Q: What are the target and the starting binder?

A: The target is a response regulatory domain-containing protein from Bacteroidota: MNARKKILVVDDNSIHLFLIQSILLDKNYDVTVADHPQKAVELVKQNEYHLIILDIMMPDMDGFQFLDFKNTLELNKNTPVIIVSAKTDSWSIKSAFDKGASDYITKPIENEIVVRKVRDILRKH

The starting design is an 81-residue, three-helix minibinder: SEEEEEREEEMERLTIQARDRFKVFHRAKQEGELEEIREASRELKTLQQKIKALDPEEVQLKAAIEFVEEKIKEQEEAEAQ

Predicted starting complex, target first:
């Protein structure tokens, strides 16, 4: 097996970070976690990722602001982003895609959904 | 209110404890230490009950603990081959 795909997971909730990290490590991905927006900003400035999984509702930075910032960077401007959110209504989901998300995971986080969506995104990119 | 602040403080304390137990689980799984994995799982279930009493709609810790239990079953099956 060649080099593992690099995934950044950004969420201020330790339980969500643990679960997503554990699911993806079990599938042999290269997983980096950021539990606050400043760490995520530094990581995307210095490292290229194949995928970013991003919680929108962080206290210090709107996740869409992070997405806009990422899109200014040469390293990660084309990196796909999966949004994680508790909002399940069609307006919120459509808004995430309109703002540049590549896919959307609703809370509660489910193993099979995470695995499938990550796999599908990484196959396209 | 003081009661809401106390509940939020207790919830944060329990979440920190759960995070610490998840870190133990990750290390124990990496090392193949099945008894330590089982102990971490039992402690997480205890924390889950306390968190559920404070927030009955908490489902994400439940999902995390179910993931841990699934990995324990996989390890037990590998050892019983």
């Amino acid at each position: 097996m060649n080099a593992r795909k690099k995934i950044l997971v950004v969420d201020d909730n330790s339980i969500h970070l643990f679960l997503i990290q554990s699911i993806l490590l079990d599938k042999n991905y290269d997983v980096t976690v950021a539990d606050h927006p400043q760490k995520a900003v530094e990581l995307v400035k210095q490292n290229e990722y194949h995928l970013i999984i991003l919680d929108i509702m962080m206290p210090d930075m709107d996740g869409f602001q992070f997405l806009d910032f990422k899109n200014t960077l040469e390293l990660n401007k084309n990196t796909p982003v999966i949004i994680v959110s508790a909002k399940t209504d069609s307006w919120s989901i459509k808004s995430a895609f309109d703002k540049g998300a590549s896919d959307y995971i609703t809370k509660p986080i489910e193993n099979e959904i995470v695995v499938r969506k990550v796999r599908d995104i990484l196959r396209k990119h | 209110s003081e009661e809401e602040e106390e509940r939020e403080e207790e919830m944060e304390r329990l979440t920190i404890q759960a995070r610490d137990r998840f870190k133990v689980f990750h290390r124990a799984k990496q090392e193949g230490e099945l008894e330590e994995i089982r102990e971490a799982s039992r402690e997480l279930k205890t924390l889950q009950q306390k968190i559920k009493a404070l927030d009955p709609e908490e489902v994400q810790l439940k999902a995390a603990i179910e993931f841990v239990e699934e990995k324990i079953k996989e390890q037990e099956e590998a050892e019983a081959q």

Q: Where is the site?

A: It centres on the target helix running from Ser14 to Asp26, where hydrophobic Ile15, Leu17, Phe18, Leu19, Ile23 and Leu25 lie among polar residues. Nearby are Asn28, the strand from Val31 to Val33, and Pro108, Ile109 and Asn111. All structures and outcomes here are a model's predictions, unverified by experiment.

Each candidate is built on, and compared with, the best design so far, called the template. Initially that is the starting design, which the model cannot place reliably on the target.

Q: My colleague thinks Lys71Arg, in the binder's third helix, binds more poorly than the template. Is that true?

A: Yes, it is predicted to bind more poorly. The mutation keeps the positive charge, but neither version has a dependable placement, so contacts cannot explain the drop.

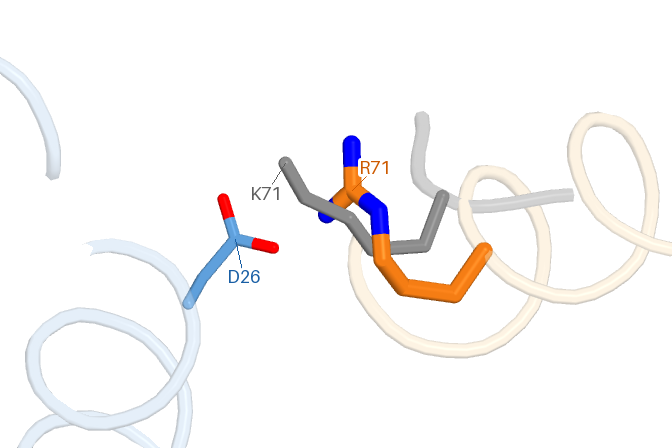
Lys71Arg is shown with target Asp26, with the old side chain gray, the new one orange and target residues blue. Throughout, dashed lines are the polar contacts of just the one model drawn; some don't hold up in repeat predictions, and the text doesn't count them.

Q: What is your best estimate for Phe22Met + Gln60Gly + Ala63Asp: does it strengthen, weaken or preserve binding?

A: It preserves binding, by this estimate, so the template stays. Met22, in the binder's first helix, rests against target Ser22 and Leu25. In the third helix, Gly60 and Asp63 only graze target Ile15 and Leu19, respectively. The mutations' separate effects are unknown.

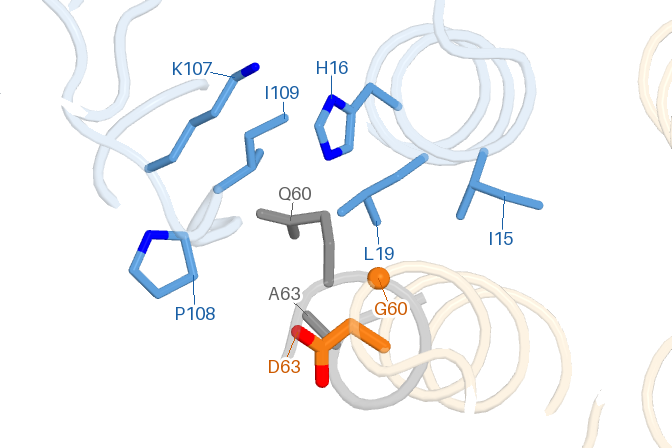
Gln60Gly and Ala63Asp are shown with target Ile15, His16, Leu19 and Lys107 to Ile109.

Q: Give me a call on Gln60Glu + Phe67Tyr + Val68Asp: keep, cut or indifferent?

A: Cut; predicted binding worsens. These mutations add two negative charges and a hydroxyl to the binder's third helix. The placement remains uncertain, and no single mutation can be blamed.

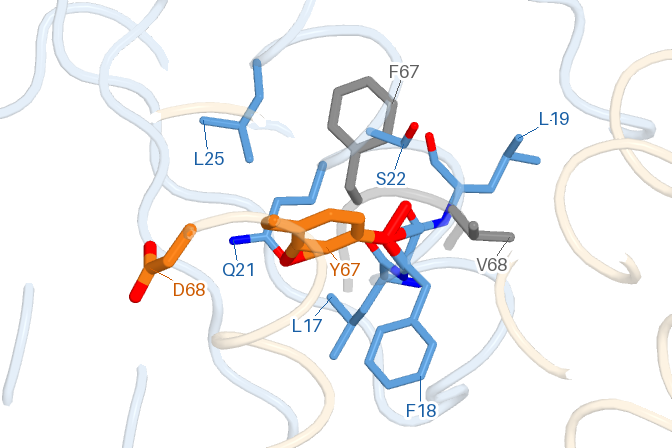
Phe67Tyr and Val68Asp are shown with target Leu17, Phe18, Leu19, Gln21, Ser22 and Leu25, the old binder overlaid on the new pose.

Q: Does Phe22Glu bind more poorly than the template, as my colleague suspects?

A: Yes, according to the prediction. A carboxylate replaces an aromatic ring in the binder's first helix. The position may prefer a hydrophobic side chain, but without a trustworthy pose that is conjecture.

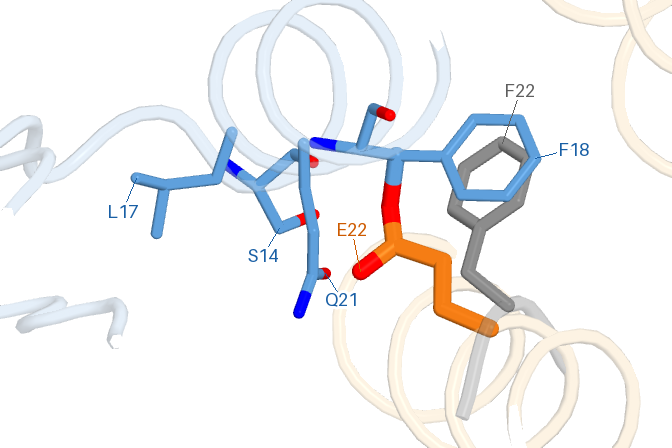
Phe22Glu is shown with target Ser14, Leu17, Phe18 and Gln21, the old binder overlaid on the new pose.

Q: Would you estimate that Phe22Ile strengthens, weakens or preserves binding?

A: It strengthens binding greatly, by this estimate, and becomes the template. The binder now has a credible pose, although Ile22 merely brushes target Gln21, Ser22 and Leu25. Such light contact does not account for so large a gain. The compact hydrophobic residue may help the surrounding helices settle in this sequence.

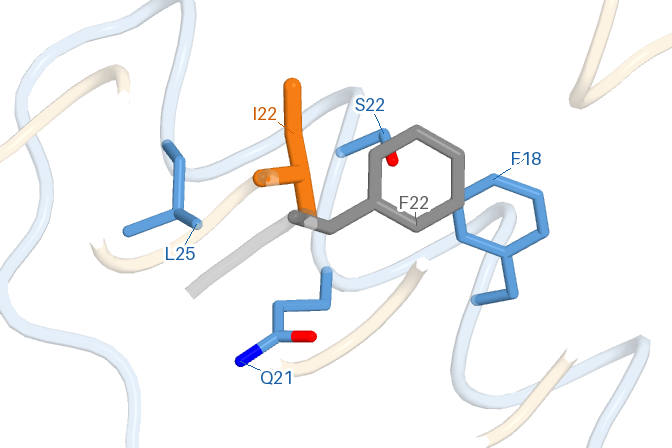
Phe22Ile is shown with target Phe18, Gln21, Ser22 and Leu25, the old binder overlaid on the new pose.

Q: Keep, cut or indifferent on Arg19Ala?

A: Cut; predicted binding worsens sharply. Arg19, in the binder's first helix, lies against target Leu17 and Phe18, and with alanine the model can no longer place the binder reliably. Arginine offers a long hydrocarbon stem and a charged tip, and a methyl group apparently cannot substitute.

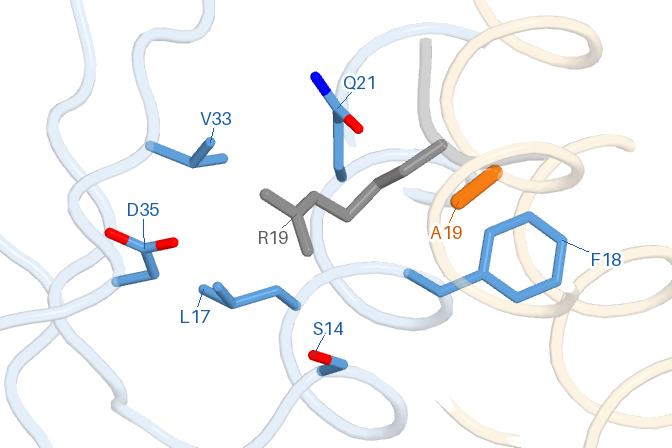
Arg19Ala is shown with target Ser14, Leu17, Phe18, Gln21, Val33 and Asp35, the variant overlaid on the earlier pose.

Q: My colleague expects Gln48Met to bind more poorly than the template. Do you agree?

A: No, it is predicted to bind more strongly and becomes the template. Gln48, in the binder's second helix, has no consistent contact, whereas Met48 packs against target Phe18. Binder Ile22 also reaches that ring, while binder Leu61 leaves it and binder Glu12 loses a hydrogen bond to target Ser14. Covering the ring with a flexible, nonpolar side chain plausibly outweighs those losses.

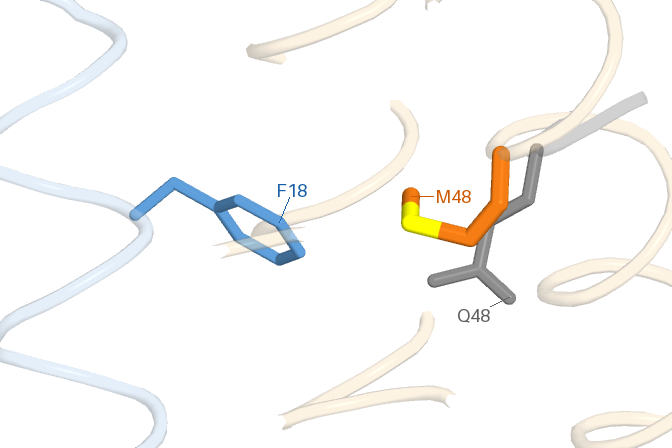
Gln48Met is shown with target Phe18.

Q: What is your estimate for Lys71Trp: stronger, weaker or unchanged?

A: Much weaker, by this estimate. Binder Lys71 packs against target Asp26 and forms a salt bridge with it. Tryptophan offers a hydrogen bond instead, and binder His26 also loses contact with that aspartate. A bulky neutral donor seems a poor replacement for the charge pair, though the earlier arginine result warns that charge alone may not suffice.

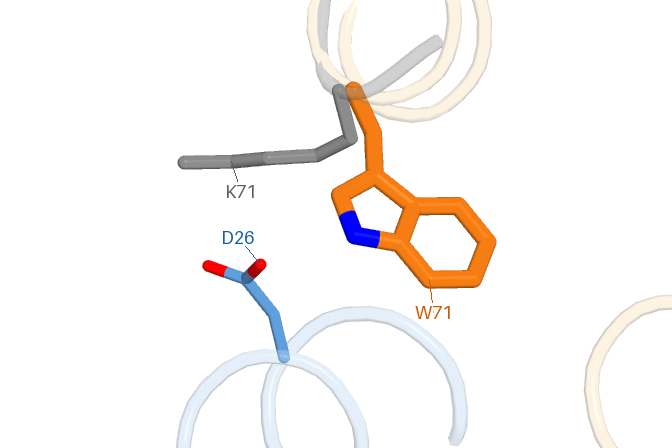
Lys71Trp is shown with target Asp26.

Q: What is your call on Arg19Glu?

A: Cut; predicted binding worsens greatly. In this template, binder Arg19 forms a salt bridge with target Asp35 besides packing against Leu17 and Phe18. Glutamate loses all of that, hydrogen bonding to target Ser14 as the pose shifts.

Binder Phe25 and His26 move onto target Phe18, while binder Thr15, Ala18 and His26 lose their previous packing. Reversing the charge near Asp35 probably helps displace the helix.

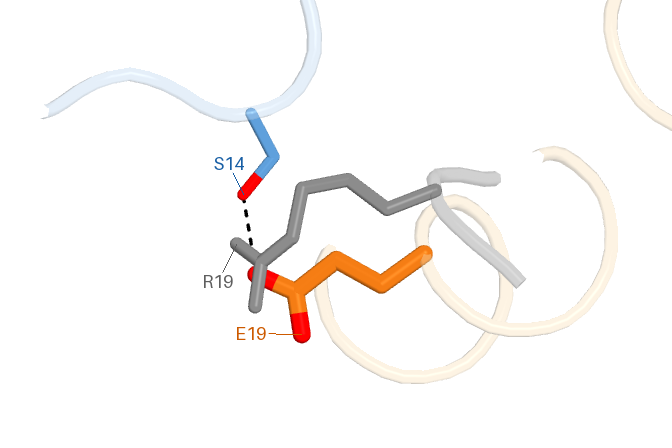
Arg19Glu is shown with target Ser14, the old binder overlaid on the new pose.

Q: Is my colleague correct that Arg19Phe + Glu58Asn + Lys71Glu binds more poorly than the template?

A: Yes, far more poorly in the prediction. Binder Phe19 packs against target Leu17, Phe18, Gln21 and Val33 but cannot pair with Asp35. Binder Glu71 puts a negative charge beside target Asp26, and Asn58, in a binder loop, skims target Ile15 just as glutamate does.

Binder Gln60 and Phe67 gain packing, while Ala64 leaves target Phe18. Losing both salt bridges and adding repulsion is a likely explanation, but the blame cannot be apportioned.

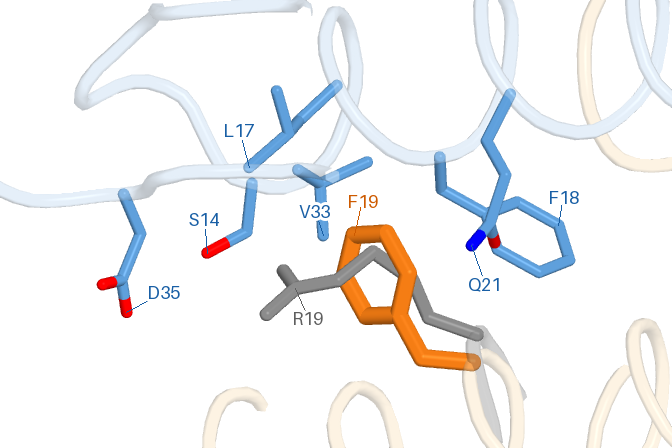
Arg19Phe is shown with target Ser14, Leu17, Phe18, Gln21, Val33 and Asp35.

Q: By your estimate, does Ala64Val strengthen, weaken or preserve binding?

A: It preserves predicted binding, and the template keeps alanine. Either residue, in the binder's third helix, sits against target Phe18 and Leu19. With valine, binder Glu12 regains its hydrogen bond to target Ser14, and binder Gln60 trades packing for a hydrogen bond at target His16. The spot seems to accept a little more bulk without rewarding it.

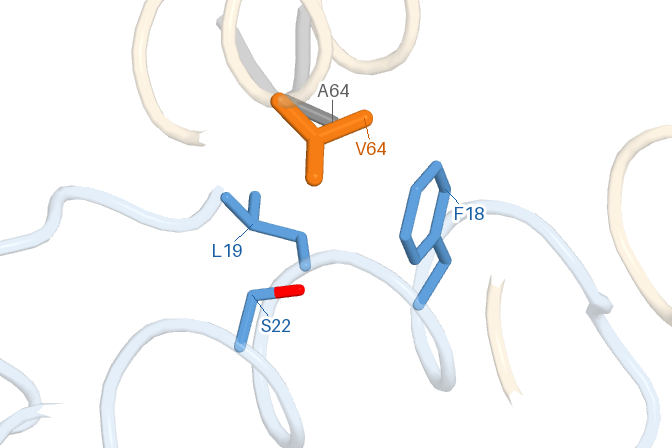
Ala64Val is shown with target Phe18, Leu19 and Ser22.

Q: Phe67Tyr on its own: keep, cut or indifferent?

A: Cut; predicted binding worsens. Binder Phe67 lies across target Ser22, Ile23 and Asp26. Tyrosine retains those contacts, reaches target Asn111 and hydrogen bonds to Asp26, while binder Lys23 gains packing against target Leu25. The contacts do not explain the loss, although partly burying a hydroxyl can cost more than its hydrogen bond repays.

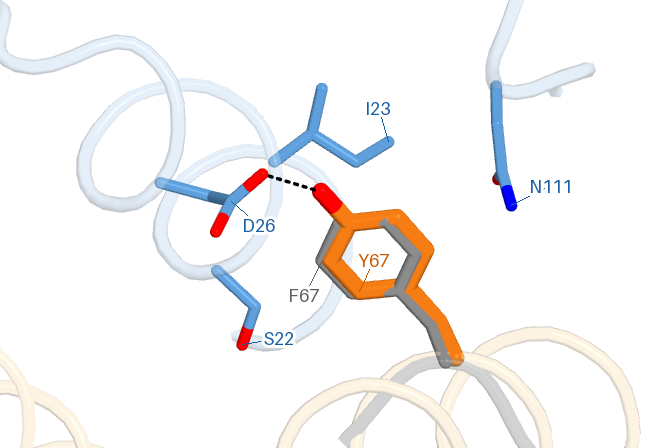
Phe67Tyr is shown with target Ser22, Ile23, Asp26 and Asn111.

Q: My colleague thinks Gln30Phe binds more poorly than the template. Is that so?

A: No, predicted binding is comparable, and glutamine stays. Gln30, in the binder's first helix, hydrogen bonds to target Asn28, which phenylalanine only brushes. That bond probably contributes little, as is common at an interface's edge, where water competes.

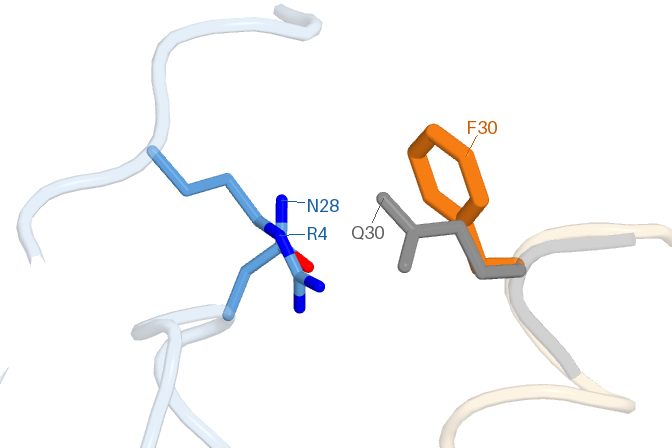
Gln30Phe is shown with target Arg4 and Asn28.

Q: Could you estimate whether Lys23Tyr strengthens, weakens or preserves binding?

A: It preserves binding, by this estimate, and is not carried forward. Lys23, in the binder's first helix, has only glancing contact with target Gln21 and Leu25. Tyrosine packs against Leu25, but that added packing alone seems to buy little.

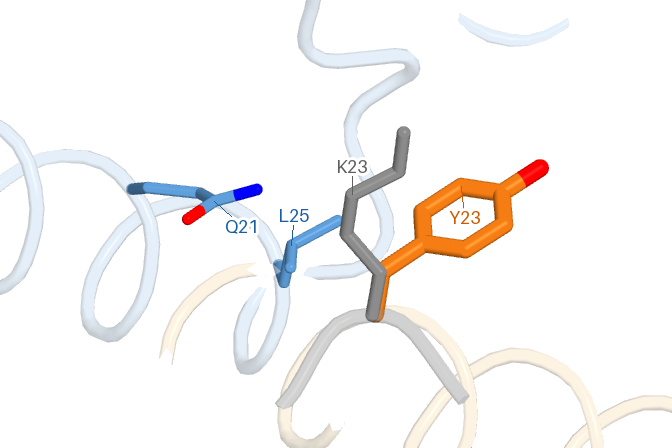
Lys23Tyr is shown with target Gln21 and Leu25.

Q: Give me a call on Phe67Lys.

A: Cut; predicted binding worsens greatly. Binder Lys67 still touches target Ser22 and Asp26 and forms a salt bridge with the latter, while binder Gln60 gains contact with target Leu19. However, the phenylalanine's packing against target Ile23 disappears. Together with the tyrosine result, this suggests that a nonpolar ring serves better here than another polar partner for Asp26.

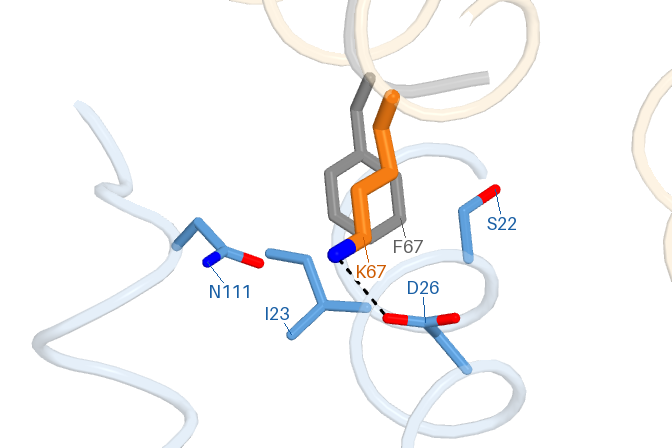
Phe67Lys is shown with target Ser22, Ile23, Asp26 and Asn111.

Q: Does Ile22Phe + Lys23Arg + Glu58His bind more poorly than the template, as my colleague believes?

A: No, it is predicted to bind more strongly, and all three mutations enter the template. Binder residue 22 keeps contact with target Ser22 and exchanges Phe18 for Leu25. Binder Arg23 turns lysine's faint contacts into packing against target Leu25 and hydrogen bonds to Gln21 and the Val31 backbone. Binder His58 packs against target Ile15, which glutamate only grazes.

Hydrogen bonds also appear from binder Thr15 to target Ser14, the binder Arg19 backbone to target Gln21, and binder His26 to the target Leu25 backbone, though His26 leaves Asp26. No mutation can take sole credit. Phenylalanine's return suggests that the best residue at binder position 22 depends on its surroundings.

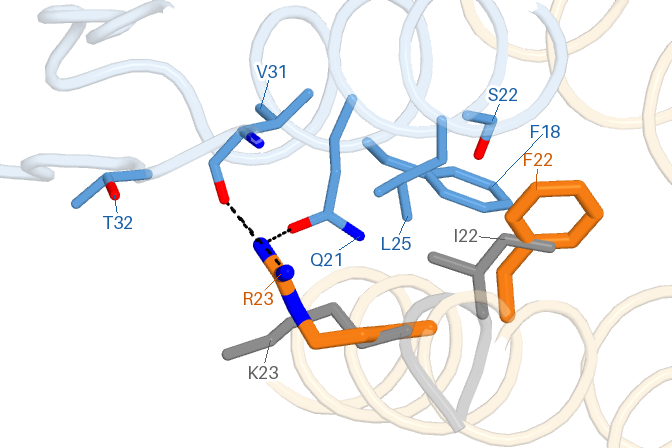
Ile22Phe and Lys23Arg are shown with target Phe18, Gln21, Ser22, Leu25, Val31 and Thr32.

Q: What is your best estimate for Leu61Ser: stronger, weaker or preserved?

A: Preserved, by this estimate, so leucine stays. Both residues, in the binder's third helix, contact target Ile15. With serine, binder Met11 and Thr15 also pack against Ile15, perhaps making up for the smaller side chain.

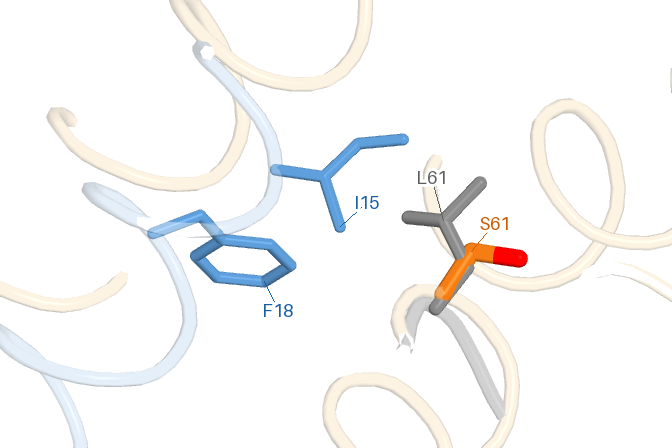
Leu61Ser is shown with target Ile15 and Phe18.

Q: Which design comes out best overall?

A: The template left by Ile22Phe + Lys23Arg + Glu58His: SEEEEEREEEMERLTIQARDRFRVFHRAKQEGELEEIREASRELKTLMQKIKALDPEHVQLKAAIEFVEEKIKEQEEAEAQ

Its net changes from the start are Lys23Arg + Gln48Met + Glu58His. It has a confidently modelled interface and is predicted to bind far better than the starting design.

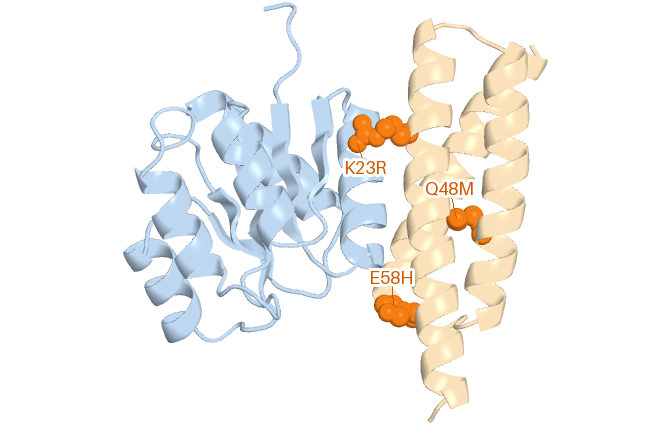
The final complex has the target in pale blue, the binder in pale orange and side chains that differ from the start as orange spheres.

Q: What does this target want from a binder?

A: The predictions favor hydrophobic cover along the target helix, bordered by positive residues. Target Phe18 is surrounded by binder Ala18, Arg19, Met48, Ala64 and Val68, with methionine at 48 favored over glutamine. Binder Phe67 covers target Ser22 and Ile23. Binder position 22 suits isoleucine or phenylalanine, depending on context.

They favor binder Lys71 opposite target Asp26, and arginine at binder position 19, whose packing persists in the final model although its Asp35 salt bridge does not. Binder Arg23 and His58 add hydrogen bonding and packing, respectively, but are supported only in combination with Phe22. Binder Gln60 reaches target His16, Pro108 and Ile109, while binder positions 30, 61 and 64 tolerate the substitutions tried.

The predictions disfavor shortening Arg19 to alanine, placing glutamate at binder positions 19 or 22, removing the positive charge at 71, and making 67 more polar, even when that creates a hydrogen bond or salt bridge.